Designing a minibinder for a DUF4259 domain-containing protein from Myxococcota

Target sequence: MRAVSVRSSERGDLRVWGTGSFENEAAMRWVEHLEDAPDLEWVVSSLDEVLELDEAGDAPDSRSASRAIAAAETVAALASEPASSLPEEVRQWCFDNPGAELDEITPRALQALGVVLGESALREIYEEAGDLDGWEAEVEGLRDRLRG

Starting binder: MSEVARAFREAFREAGLPEASEELGDLFAEFYELFKEYYLRSGDFEIAYAYARFEFGLALAERGWGEVFRRFRRTERYRELLAEMREEVRRLQ

Co-folded model of the target and the binder:
Amino acid sequence: MRAVSVRSSERGDLRVWGTGSFENEAAMRWVEHLEDAPDLEWVVSSLDEVLELDEAGDAPDSRSASRAIAAAETVAALASEPASSLPEEVRQWCFDNPGAELDEITPRALQALGVVLGESALREIYEEAGDLDGWEAEVEGLRDRLRG
Amino acid sequence: MSEVARAFREAFREAGLPEASEELGDLFAEFYELFKEYYLRSGDFEIAYAYARFEFGLALAERGWGEVFRRFRRTERYRELLAEMREEVRRLQ
């Protein structure tokens, strides 16, 4: 992983340390919030955040994109298709909150990932770091796990 | 290897896939035992399947069998296997 620009780092630009869905600071903060979530609302709202930005004609910022990916990973885990690197906190949350309504949520997760892959500040971060192909492969692998 | 593990591995061949590894067969047998345990507690196939399947999914991912099993899961043979599992636990009541 290559360092982002000094200016980006100084203004709190999203720090990433790998191409995995949880290898960035926004995703890890997202997981901290998930630990206390009493239902699927946190997961659904994270997907909708990206979908609403897209509907408004705005490319998602890097943090919104990262949250949507983490949410989509959680949907995949609820569908018994977890990432091998799924954080323990997410694994435990999924065990305590067995999926209902996945038929409605899964298409939204797939759509949100399409938005993130198409045009997002997160995509730009990985492109600048020279990791675009690896990151796209990770997100496409997630989309494959979501397809029933 | 248990009878369940053997039947599961043969089911891969019946689905037109390479025979599942011995490890994958053993993981399936563990999943099936957990599924029966949850069923005896809940009386509900969907609840038992959801909990046991989640643990199986984690094991598949950790051991590197996720993609191989996904190919099998998407086959008609897997749907038949689920029906057999549902019938089997009904006989345990």
């Amino acid at each position: 992983m290559r360092a982002v620009s000094v200016r980006s780092s100084e203004r709190g630009d999203l720090r990433v340390w790998g191409t995995g869905s949880f290898e960035n600071e926004a995703a890890m903060r997202w997981v901290e919030h998930l630990e206390d979530a009493p239902d699927l609302e946190w997961v659904v709202s994270s997907l909708d955040e990206v979908l609403e930005l897209d509907e408004a004609g705005d490319a998602p910022d890097s943090r919104s994109a990262s949250r949507a990916i983490a949410a989509a990973e959680t949907v995949a885990a609820l569908a018994s298709e977890p990432a091998s690197s799924l954080p323990e906190e997410v694994r435990q949350w999924c065990f305590d909150n067995p999926g209902a309504e996945l038929d409605e949520i899964t298409p939204r997760a797939l759509q949100a990932l399409g938005v993130v892959l198409g045009e997002s500040a997160l995509r730009e971060i990985y492109e600048e770091a020279g990791d675009l192909d690896g990151w796209e492969a990770e997100v496409e692998g997630l989309r494959d796990r979501l397809r029933g | 290897m248990s009878e369940v593990a053997r039947a599961f591995r043969e089911a891969f061949r019946e689905a037109g896939l390479p025979e599942a590894s011995e490890e994958l067969g053993d993981l399936f047998a563990e999943f099936y035992e957990l599924f029966k345990e949850y069923y005896l507690r809940s009386g509900d196939f969907e609840i038992a399947y959801a909990y046991a399947r989640f643990e199986f999914g984690l094991a598949l991912a950790e051991r590197g069998w996720g993609e191989v099993f996904r190919r099998f899961r998407r086959t008609e043979r897997y749907r038949e296997l689920l029906a057999e599992m549902r019938e089997e636990v009904r006989r345990l009541q």

All structures and changes in binding described here are a computer model's predictions, not experimental observations.

1. What happens with R70K? In the starting design, our first reference, R70 on helix 4 rests against the target's E81 and R145 and forms salt bridges with its E81 and D144. The variant ranks far worse and cannot be placed reliably on the target. Lysine keeps the positive charge, so the site probably also depends on arginine's reach and its broad guanidinium group.

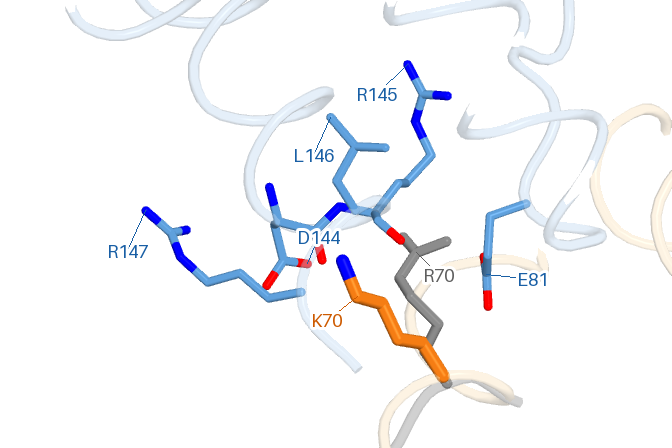
R70K beside the target's E81, D144 and R145, with the old side chain gray, the new one orange and target residues blue. Each close-up shows one of several predicted models, with close polar atoms joined by dashes; only those that persist from model to model count as bonds in the text.

2. How does F54W fare? F54, on binder helix 3, nestles among the target's A77, R91, C94 and F95, and its backbone hydrogen-bonds to target S80. The modelled interaction gets much weaker, with no dependable binding position. Tryptophan's double ring may be too large for the space that phenylalanine fills.

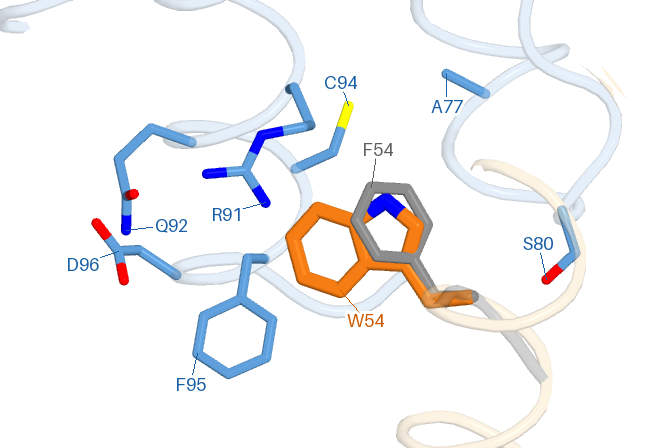
F54W with the target's A77, S80, R91, C94 and F95.

3. What does R53Q do? R53, also on helix 3, lies against target S80, hydrogen-bonds to its backbone and pairs with the charge of target E81. The mutation is predicted to destabilize the complex severely, leaving its arrangement uncertain. Glutamine can donate hydrogen bonds, but it is shorter and neutral, and losing the attraction to E81 is a likely cost.

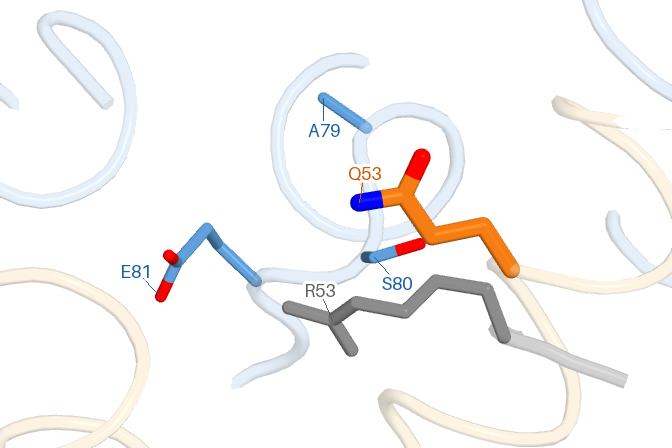
R53Q with the target's A79, S80 and E81.

4. What is the effect of G57E? G57 on helix 3 only grazes the target's S80 and P82. The variant underperforms badly in silico, and no trustworthy complex emerges. Glycine probably lets the helix lie close to this target loop, whereas glutamate adds bulk and brings a negative charge near the target's E81.

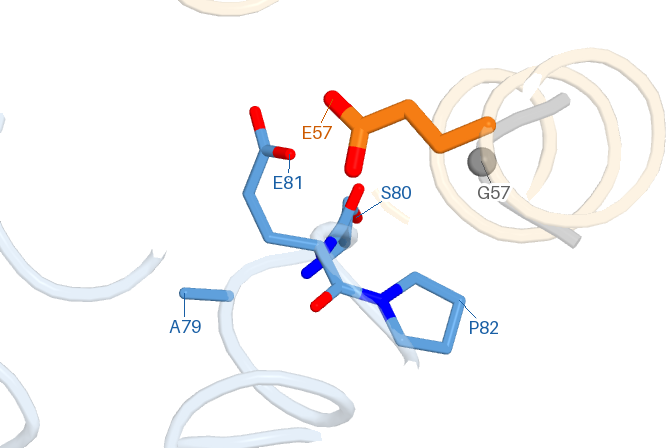
G57E with the target's S80, E81 and P82.

5. Where does A61Y+R70Q rank? The binder's small A61 touches the target's P82 and S84, while R70 bridges to target E81 and D144. The pair ranks far below the reference, without a reliable binding mode. Tyrosine could crowd the loop, and glutamine cannot form salt bridges, but this variant does not separate the two effects.

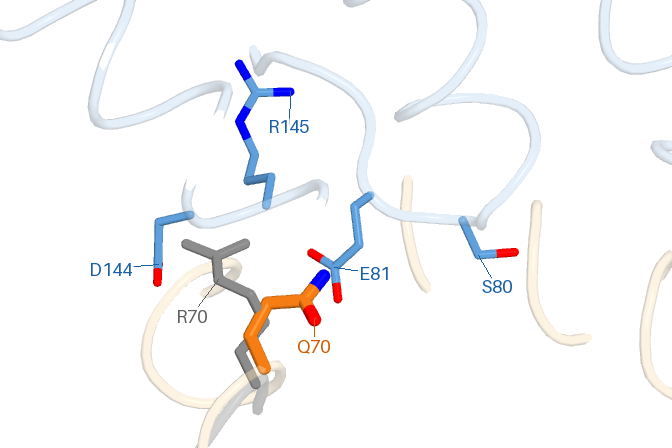
R70Q, one mutation of the pair, with the target's S80, E81, D144 and R145.

6. What comes of A50F+Y51R? On helix 3, A50 has no lasting contact with the target, and Y51 leans on target P98. The modelled interaction gets much stronger, and this variant becomes the reference. F50 now meets the target's L78, C94 and P98, while R51 lies along target F95 and hydrogen-bonds to its backbone. Covering a hydrophobic patch and adding a polar anchor beside it plausibly explains the gain, though neither mutation can be credited alone. The gain comes despite lost binder-to-target contacts: the R53–E81 and R70–D144 salt bridges and the A61–P82 packing.

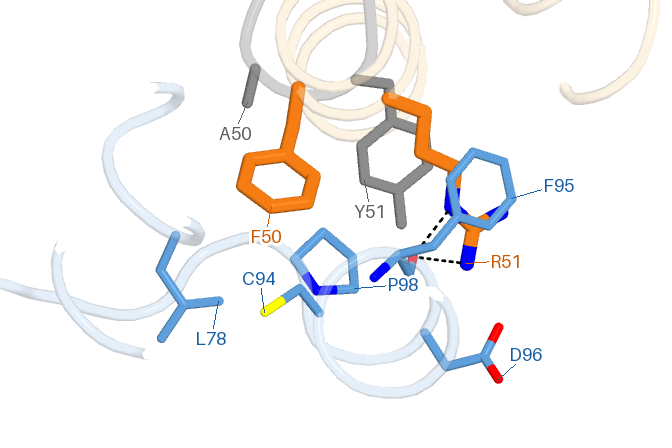
A50F+Y51R with the target's L78, C94, F95 and P98.

7. What about A61Y+R74H? In the new reference, A61 sits against target S84, and R74 on helix 4 just brushes target G148. The variant ranks far worse, and its position on the target is unresolved. Both variants containing A61Y have lost ground, which suggests little room for a ring there. Each also replaces an arginine, however, so tyrosine may not be the cause.

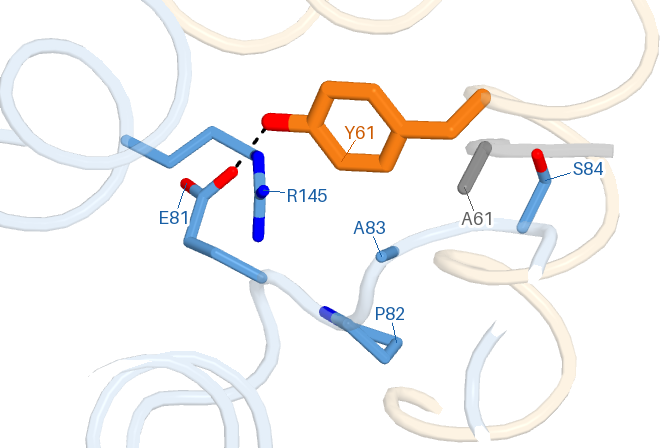
A61Y, one mutation of the pair, with the target's P82, A83 and S84.

8. What does E55H change? E55 on helix 3 makes only glancing contact with target F95. The variant underperforms the reference in silico. H55 does settle against F95, the binder's R53 regains its salt bridge to target E81, and its R70 reaches target G148. These added contacts do not explain the drop, and they show that touching more of the target need not raise a design's rank.

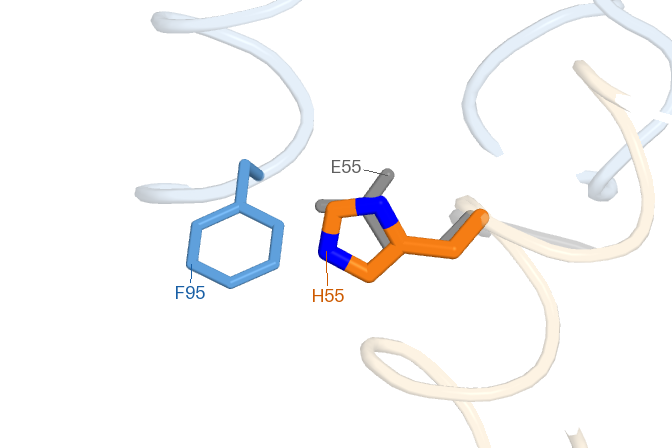
E55H with the target's F95.

9. How does Y38L+F50M compare? Y38 reaches from binder helix 2 to target F95, and F50 covers the target's L78, C94 and P98. The pair is predicted to destabilize the complex greatly, and no well-defined arrangement is found. Both replacements are hydrophobic but lack a flat, rigid ring, so shape may matter here as well as greasiness. Either mutation, or both, could be responsible.

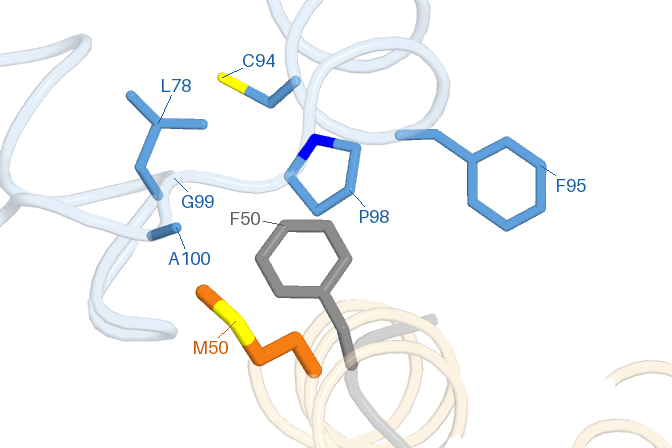
F50M, one mutation of the pair, with the target's L78, C94 and P98.

10. What follows from R70E? R70 still lies against the target's E81 and R145 and keeps its salt bridge to E81. The modelled interaction gets far weaker, with no credible placement of the binder. Reversing the charge probably turns attraction to E81 into repulsion. Together with the lysine result, this suggests that the position needs both the charge and the shape of arginine.

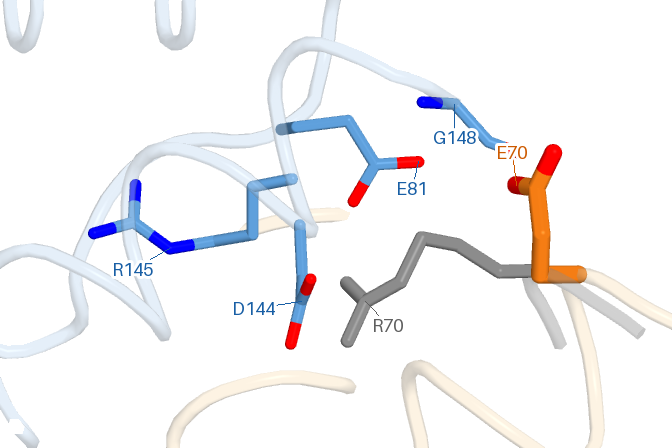
R70E with the target's E81, D144, R145 and G148.

11. What happens with V68I? V68 lies on binder helix 4 and has no consistent contact with the target. The variant ranks better and becomes the reference, carrying A50F+Y51R with it. I68 makes no lasting target contact either, but the binder's E55 now rests on target F95 and its R70 on target G148. The extra methyl group may adjust packing within the binder. That is tentative, since the same contacts appeared with E55H, which ranked worse.

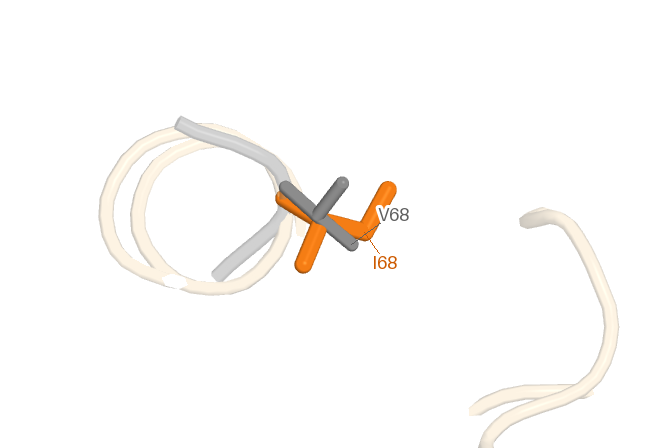
V68I, with no target residue near enough to be drawn.

12. How does R53Q behave in this background? Here R53 lies against target S80, without its original salt bridge. The variant ranks worse, though the drop is smaller than for the same mutation in the starting design. Q53 keeps the contact with S80 and adds a hydrogen bond to it. Arginine's positive charge may still help near target E81 at longer range, and the milder penalty fits there being no salt bridge to lose.

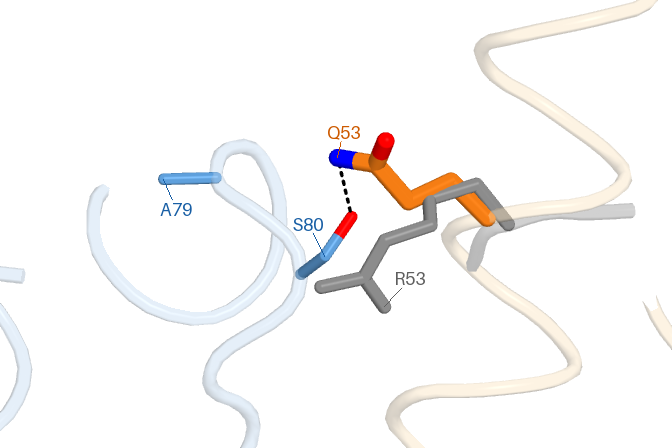
R53Q with the target's A79 and S80.

13. Where does F54Y land? In the reference, F54 sits among the target's A77, R91 and C94. The variant underperforms by a wide margin in silico. The binder adopts a different position, with Y54 against the target's M28 and P87 and hydrogen-bonded to the backbone of target S85. The original site apparently accommodates neither an added hydroxyl nor tryptophan's larger ring, which points to a close fit around phenylalanine.

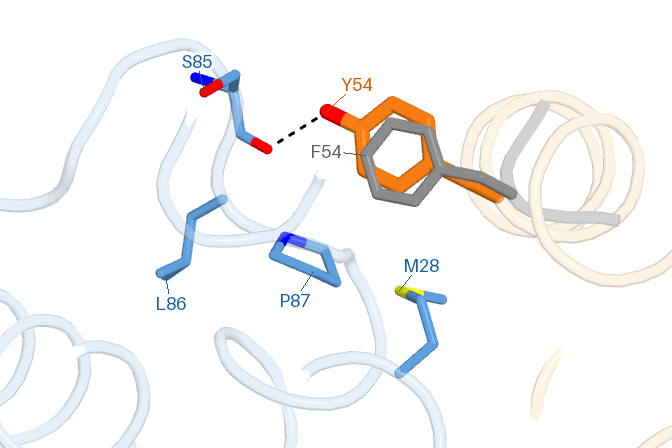
F54Y with the target's M28, S85 and P87.

14. What is the effect of R51Y? This restores the starting residue in place of R51, which lies along target F95 and hydrogen-bonds to its backbone. The modelled interaction gets weaker. Y51 keeps both contacts and also touches target P98, but elsewhere the binder loses its Y38 contact with F95, its R70 contact with target G148 and its R74 hydrogen bond to the G148 backbone. Flexible arginine may let the whole binder seat better. Because F50 stays in place, this variant shows that R51 makes its own contribution to the ranking.

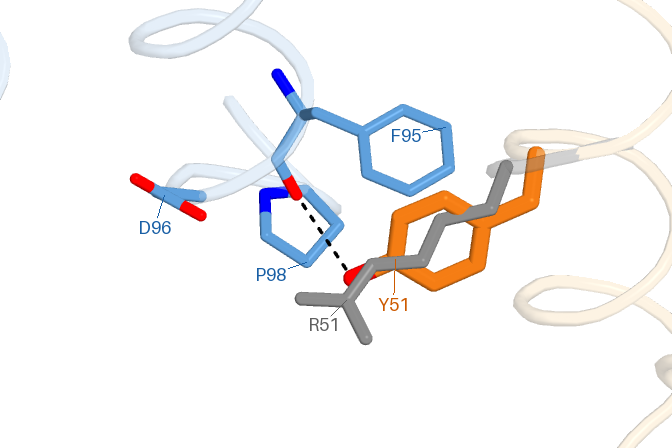
R51Y with the target's F95, D96 and P98.

15. How does R53Y fare? The reference's R53 rests against target S80, next to the acidic target residue E81. The mutation is predicted to destabilize the complex sharply, and the binder has no reliable placement. Like glutamine, tyrosine gives up the positive charge, and its rigid ring probably fits this loop less readily than a flexible chain does.

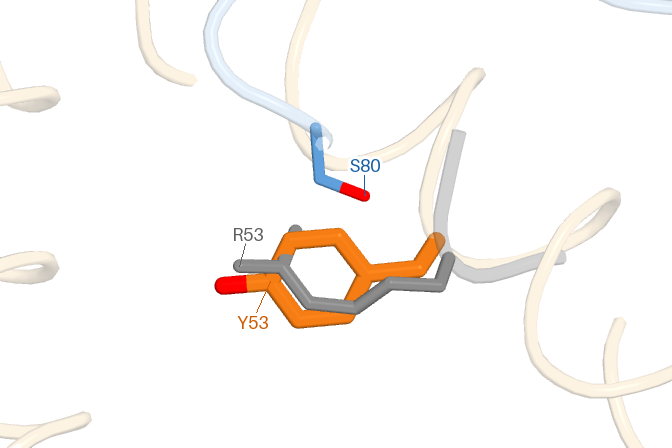
R53Y with the target's S80.

The best design overall is variant 11, which carries A50F+Y51R+V68I. It ranks far better than the starting design, and its interface is predicted with confidence.

Final binder: MSEVARAFREAFREAGLPEASEELGDLFAEFYELFKEYYLRSGDFEIAYFRARFEFGLALAERGWGEIFRRFRRTERYRELLAEMREEVRRLQ

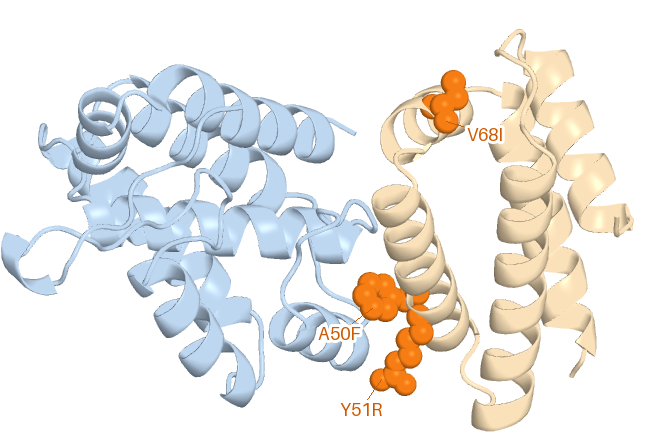
The final complex, with the target pale blue, the binder pale orange and the side chains that differ from the start as orange spheres.

The predictions favor a binder whose helix 3 lays aromatic rings on the target's hydrophobic surface. F54 fits among target A77, R91 and C94, and F50 covers target L78, C94 and P98, although F50 was never changed on its own. Arginine is preferred to tyrosine at binder position 51, where it bonds to the backbone of target F95. Binder Y38 and E55 also touch F95, I47 meets target P98, L58 lies against target P82 and R91, and E62 forms a salt bridge with R91.

Around the target's S80 and E81, the predictions favor arginines on the binder. R53 rests on S80, R70 and R73 form salt bridges with E81, and nearby R74 bonds to the backbone of target G148. Facing the same loop, glycine is favored over glutamate at binder position 57, and alanine is the cautious choice at 61. Away from the interface, isoleucine ranks above valine at 68.

The changes to avoid, by these predictions, are a larger or more polar ring at binder position 54, replacing R53 or R70 (even with lysine at 70), glutamate at 57 or 70, histidine at 55, and removing the rings at 38 and 50 together.